Engineer: The target is the blue light sensor protein from Methylotenera: MIRLLYSSQATQNITEQDIAEILEKSQKNNQEVGITGVLLYGGHLFMQVLEGPEQAVLKKYIAICEDERNSLNKIIYISYADKRMFGDWSMATIQCDQIAFQRIFDLNSRATETIAPESFRETMRDFLRRLNSAKKDH

The starting nanobody, numbered sequentially like the target, is: QVQLQESGGGLVQAGGSLRLSCAASGSGSRPLLKGWYRQAPGKQREFVAISLIAINFLAGSVKGRFTISRDNAKNTVYLQMNSLEPEDTAVYYCNVYVGGKDYWGQGTQVTVSA

Computed backbone of the complex, before any changes:
Amino acid sequence: MIRLLYSSQATQNITEQDIAEILEKSQKNNQEVGITGVLLYGGHLFMQVLEGPEQAVLKKYIAICEDERNSLNKIIYISYADKRMFGDWSMATIQCDQIAFQRIFDLNSRATETIAPESFRETMRDFLRRLNSAKKDH
Amino acid sequence: QVQLQESGGGLVQAGGSLRLSCAASGSGSRPLLKGWYRQAPGKQREFVAISLIAINFLAGSVKGRFTISRDNAKNTVYLQMNSLEPEDTAVYYCNVYVGGKDYWGQGTQVTVSA
Repeated sequence: MIRLLYSSQATQNITEQDIAEILEKSQKNNQEVGITGVLLYGGHLFMQVLEGPEQAVLKKYIAICEDERNSLNKIIYISYADKRMFGDWSMATIQCDQIAFQRIFDLNSRATETIAPESFRETMRDFLRRLNSAKKDH
Repeated sequence: QVQLQESGGGLVQAGGSLRLSCAASGSGSRPLLKGWYRQAPGKQREFVAISLIAINFLAGSVKGRFTISRDNAKNTVYLQMNSLEPEDTAVYYCNVYVGGKDYWGQGTQVTVSA
């Protein structure tokens, strides 16, 4: 099993309704192929975690890259995973404050070809904390 | 259409090595996702190795023994198989995923004798 973190940007022509439709279709497909994860977005910027079988995750990433509604796709980090971190979600979604998310996006997307393993683990813990807070309605 | 031609299979004694090759032809120059799968008699086809750009993954049963590599100029992907065991006996298939479709080679037999 693998876990992949990537960043991308929506094209100028994509609406909030388009984003909602993409997410709904993604959740159905992810359940069928055993993908779990989280999508974070703010403004036109996206960061997404995909975890699951190697083939399913990599095929999903290619489909995202081929989608004209996304641009500037970049793998930030990818590794083997022994267990799921986001197993409760076929694809959770977090809308972030645009200004705060721009900083998170720039820090991770400006990194070298891949970020350090420690930075990746901290990013995954941060995403999980955000999901658990939203799940508990706090 | 993508056409895949596998080579390098054969009979080898346990502990030996083989190198499989898969040349792609028939369409675009840049398949993004390339891999190797295998199927032993009476078993389902199973993942062996996959490559995306410069990122490579191996199945747990072959880590440390097998290596996947690419020659993009030749549109070819390789599977280097070292320390072969009788359990590695199978038909090995090349796979390319591009444009939302899977393409498969004809398969090459690898037989590992004790």

All structures here come from a model, and their effects on binding are computed rather than measured.

What do Y97F and G100L, both in the binder's CDR3, do?

Analyst: The mutant is predicted to bind far better and becomes the working design. The starting nanobody has no reliable placement, but now Phe97 rests against target Lys59 and Ile62, and Leu100 against target Ala63. Removing a hydroxyl and adding a nonpolar side chain plausibly suit this helical surface, though their contributions aren't separated.

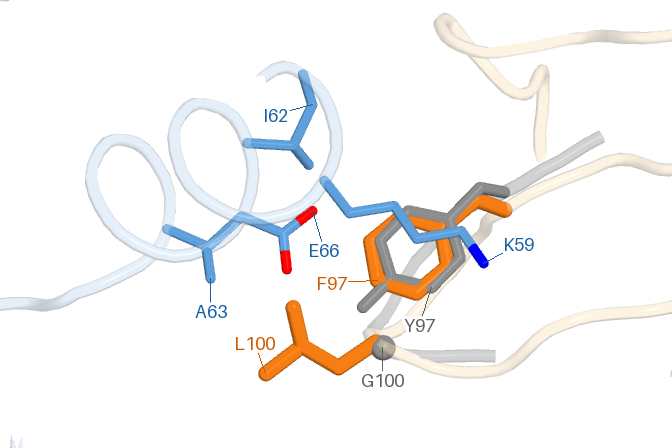
Y97F and G100L, with old side chains in gray, new ones in orange, and target Lys59, Ile62, Ala63 and Glu66 in blue. Each close-up shows one of several predicted models, with close polar atoms joined by dashes; a bond that most other predictions lack is treated as absent in the text.

Engineer: What about F57Y in CDR2, with F97Y?

Analyst: Predicted binding is sharply reduced. Binder Phe57 normally nestles among target Ile2, Glu54, Ile78, Ser79 and Tyr80, mostly strand residues. With a hydroxyl added to both rings, no convincing complex emerges. Burying either polar group could be costly.

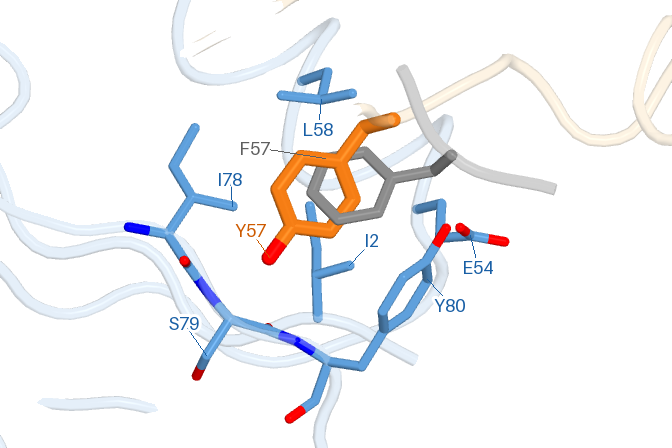
F57Y beside target Ile2, Glu54, Ile78, Ser79 and Tyr80.

Engineer: And F57Y with D102Y in CDR3?

Analyst: This is a much poorer predicted binder, with no dependable placement. Binder Asp102 forms a salt bridge with target Lys59, which neutral tyrosine cannot replace. That loss, the hydroxyl at 57, or both may be responsible.

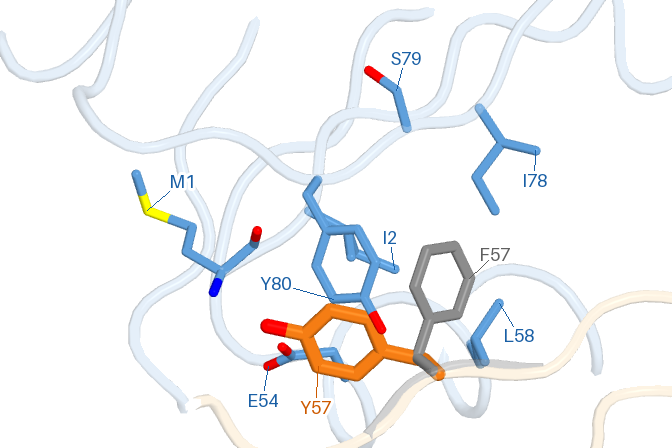
F57Y overlaid on the working design's pose, near target Ile2, Glu54, Ile78 and Tyr80.

Engineer: How do L58F in CDR2 and F97D fare?

Analyst: They underperform badly in silico. Binder Leu58 has a backbone hydrogen bond to target Tyr80, but the mutant's contacts are too uncertain to read. Aspartate at 97 probably suits target Ile62 poorly, being small and charged, even with target Lys59 nearby.

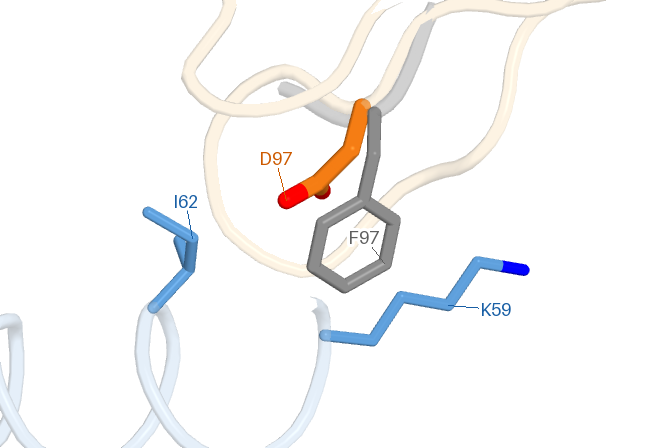
F97D superimposed on the working design's pose, beside target Lys59 and Ile62.

Engineer: What happens with L58Y and, in CDR3, G99R?

Analyst: Predicted binding is improved, and both substitutions enter the working design. Binder Tyr58 keeps the backbone bond to target Tyr80. Where Gly99 only grazes target Glu66, Arg99 makes a backbone hydrogen bond to it. Binder Leu32 and Leu33 also gain contact with target Ile62, and binder Leu52 with target Tyr61, so the benefit may come from a closer overall fit.

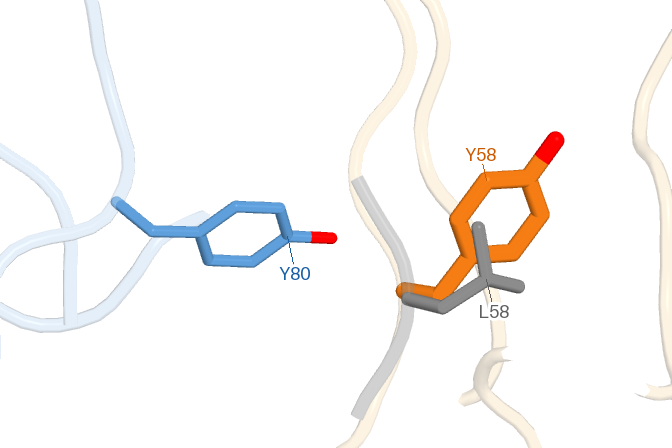
L58Y next to target Tyr80.

Engineer: How about L52M and Y58W, both in CDR2?

Analyst: That mutant is predicted to bind far worse. Met52 retains leucine's contacts with target Tyr61 and Ile62 and adds target Leu58, while Trp58 keeps the backbone bond. However, binder Leu33 loses target Ile62, and Arg99 loses its bond to target Glu66. These shifts don't clearly explain so large a drop.

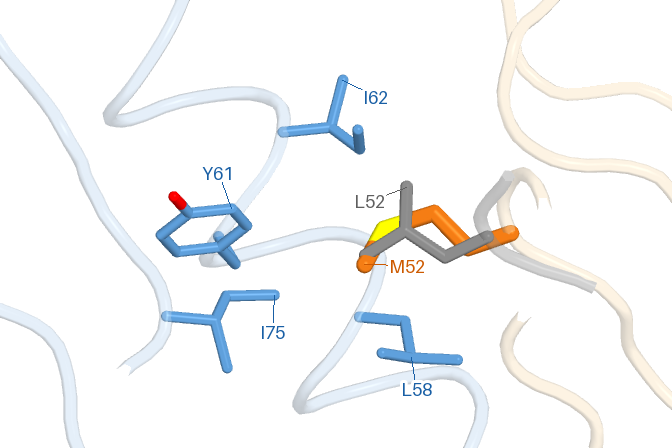
L52M among target Leu58, Tyr61, Ile62 and Ile75.

Engineer: And the CDR2 pair I50Q and F57L?

Analyst: Predicted binding is greatly reduced, and the nanobody cannot be placed reliably. Binder Ile50 lies against target Gln55 and Leu58. Glutamine brings polarity there, while leucine at 57 offers less surface than the ring, so either could weaken the packing.

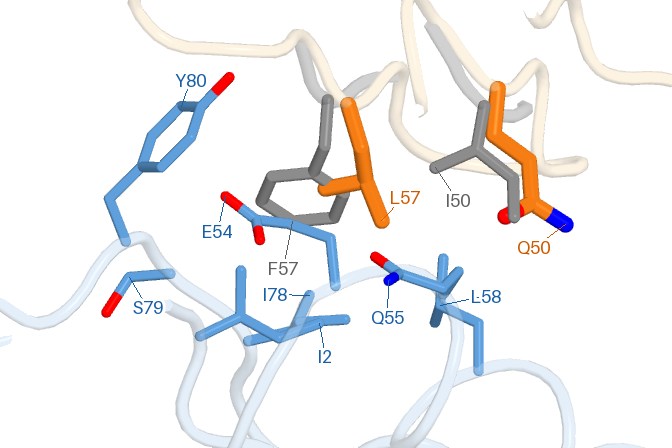
F57L and I50Q overlaid on the working design's pose, with target Ile2, Gln55, Leu58, Ile78 and Tyr80.

Engineer: What do P31I in CDR1 and V98F in CDR3 do?

Analyst: Predicted binding is essentially unchanged, so the working design stays. Binder position 31 has no consistent target contact with either residue. Val98 just brushes target Glu66, and Phe98 finds no lasting partner. Arg99's backbone bond disappears too, suggesting it matters little.

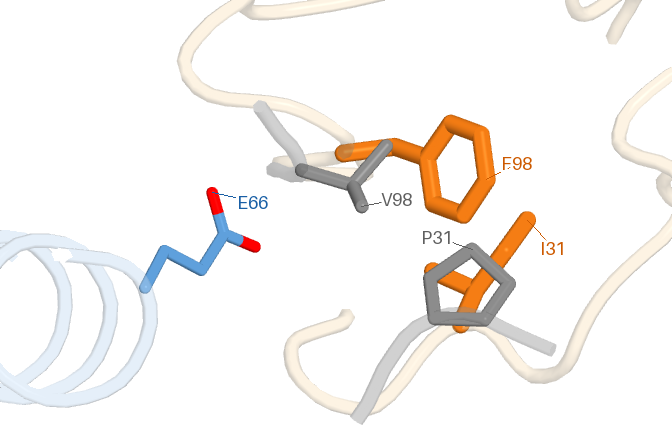
V98F and P31I, shown with target Glu66.

Engineer: What about I55L with F57E, in CDR2?

Analyst: The mutant underperforms heavily in silico and has no trustworthy binding arrangement. Binder Ile55 and Phe57 both lean on target Ile78. Leucine changes the branching at 55, while glutamate would put a charge among nonpolar groups and near target Glu54, probably an unfavorable setting.

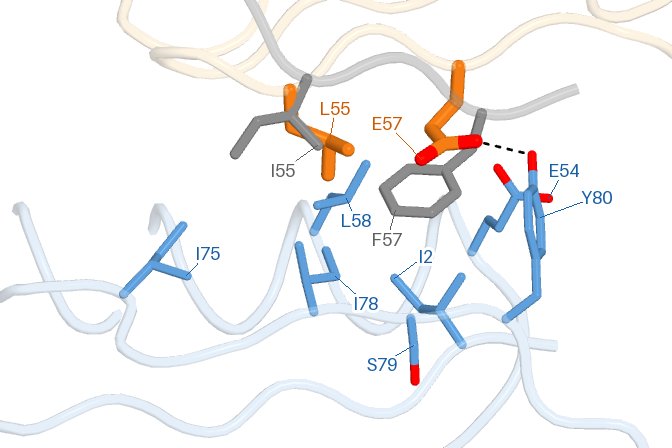
F57E and I55L near target Ile2, Glu54, Ile75, Ile78 and Tyr80.

Engineer: Suppose F57Y comes with L100F?

Analyst: It is predicted to bind much worse, with its placement unresolved. Phenylalanine might crowd the spot where binder Leu100 meets target Ala63, but F57Y also appears in earlier poor mutants, so L100F cannot be judged alone.

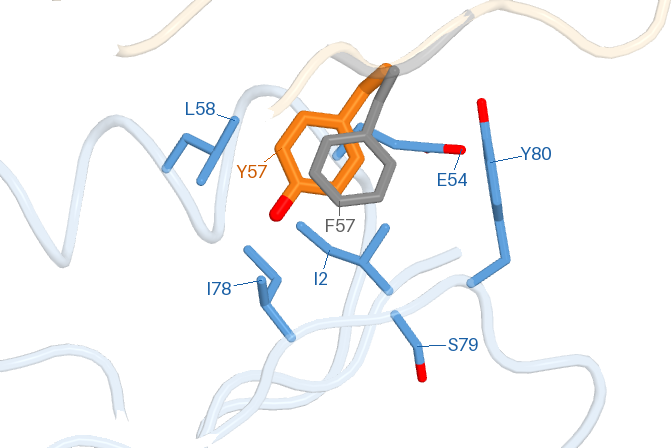
F57Y set onto the working design's pose, beside target Ile2, Glu54, Ile78 and Tyr80.

Engineer: How do Y58W and F97Q do?

Analyst: They give a far poorer predicted binder with no well-defined complex. Tryptophan could in principle keep Tyr58's backbone bond, but glutamine replaces the ring covering target Lys59 and Ile62 with a polar amide. Both mutants carrying Trp58 fare badly, so its bulk may also contribute.

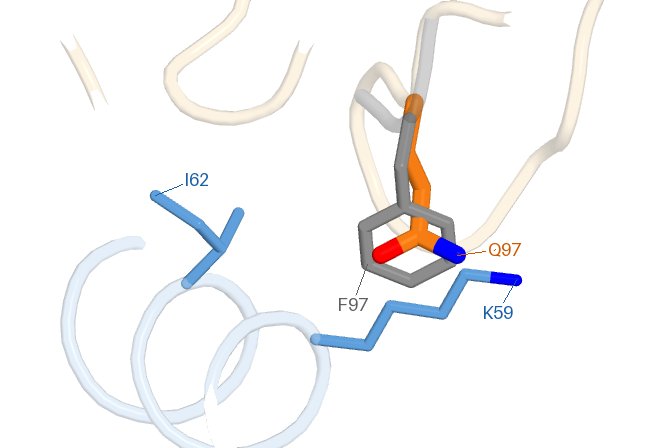
F97Q overlaid on the working design's pose, by target Lys59 and Ile62.

Engineer: And L52Y with N56V, in CDR2?

Analyst: This mutant outperforms the working design in silico and replaces it. Binder Tyr52 keeps target Tyr61 and Ile62 and also reaches target Leu58 and Ile75, spanning helix and strand. Val56, like the asparagine before it, only skims target Tyr80, so the contacts point toward the larger ring, without isolating it.

Elsewhere, binder framework residue Tyr37 gains packing and a hydrogen bond with target Gln55, and Leu100 reaches target Glu66. Binder Leu32's contact with target Ile62 and Arg99's backbone bond are lost.

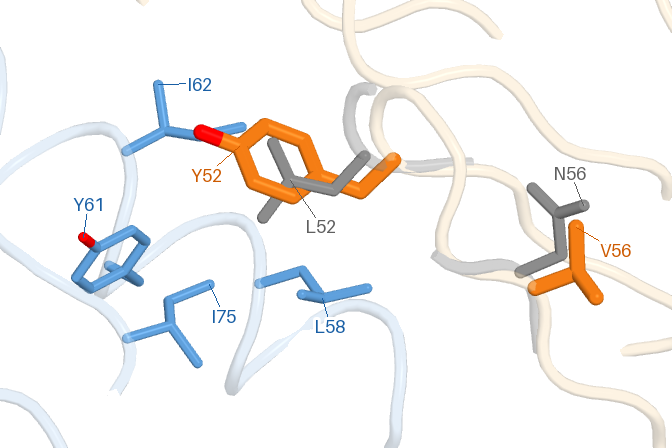
L52Y and N56V with target Leu58, Tyr61, Ile62 and Ile75.

Engineer: What comes of Y58E and F97L?

Analyst: Predicted binding is strongly reduced, and no credible docking remains. Leucine is nonpolar but may cover target Lys59 and Ile62 less well than a flat ring. Glutamate also introduces charge at the position bonded to target Tyr80, so the cause is ambiguous.

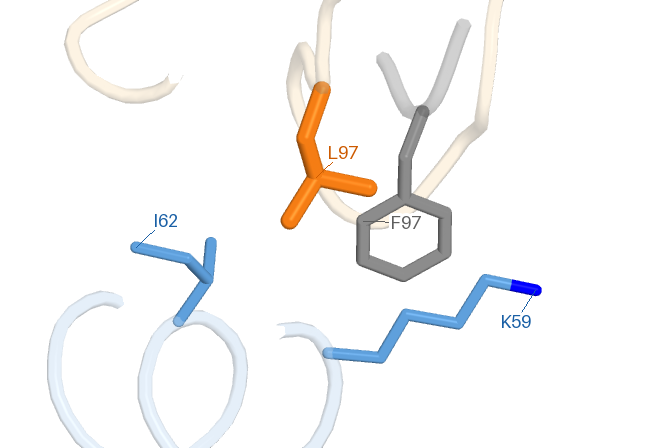
F97L beside target Lys59 and Ile62.

Engineer: What about F57Y and D102W?

Analyst: The pair underperforms by a wide margin in silico, leaving the binding geometry uncertain. Tryptophan cannot reproduce Asp102's salt bridge to target Lys59, and the hydroxyl at 57 may again fit poorly near target Ile2 and Ile78.

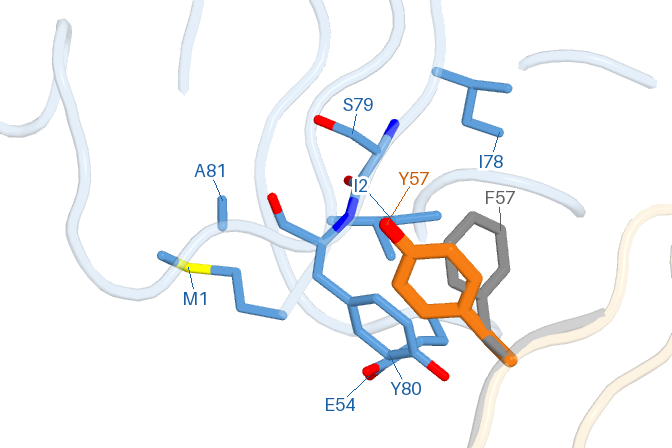
F57Y superimposed on the working design's pose, among target Ile2, Glu54, Ile78 and Tyr80.

Engineer: And F57M with D102Y?

Analyst: This mutant is predicted to bind far worse and lacks a reliable placement. Flexible methionine may not fill the space Phe57 occupies beside target Ile78 and Tyr80, and tyrosine removes the charge paired with target Lys59.

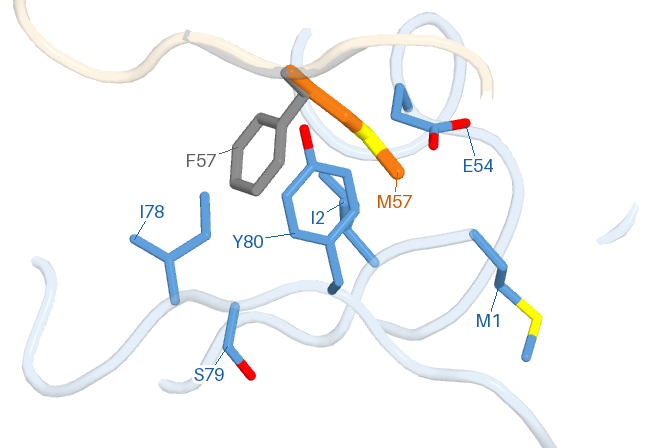
F57M overlaid on the working design's pose, near target Ile2, Glu54, Ile78 and Tyr80.

Engineer: Which design comes out best overall?

Analyst: The one carrying L52Y, N56V, L58Y, Y97F, G99R and G100L. It has a confidently modelled interface and is predicted to bind far better than the start.

Its sequence is: QVQLQESGGGLVQAGGSLRLSCAASGSGSRPLLKGWYRQAPGKQREFVAISYIAIVFYAGSVKGRFTISRDNAKNTVYLQMNSLEPEDTAVYYCNVFVRLKDYWGQGTQVTVSA

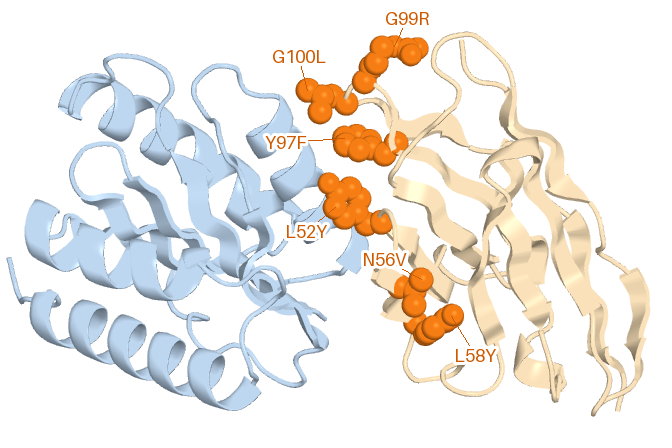
The whole final complex, with the target pale blue, the binder pale orange, and side chains that differ from the start as orange spheres.

Engineer: What does this target want from a binder?

Analyst: The predictions favor aromatic and aliphatic packing across its helix and strands. On the binder, that means phenylalanine at 57 against target Ile2, Ile78 and Tyr80, phenylalanine at 97 against target Lys59 and Ile62, and tyrosine at 52 reaching from target Tyr61 to Ile75. Binder Leu33, Phe47, Ile50, Ile55 and Leu100 add nonpolar surface around them.

Polar contacts complete the modelled interface. Binder Asp102 pairs with target Lys59, binder Tyr37 and Asn95 hydrogen-bond to target Gln55, and binder Tyr58 makes a backbone bond to target Tyr80.

The predictions disfavor mutants that add a hydroxyl or charge at 57 or 97, remove either ring, swap Asp102 for an aromatic residue, or put tryptophan at binder position 58. Because the substitutions all come in pairs, each single-position preference remains an inference.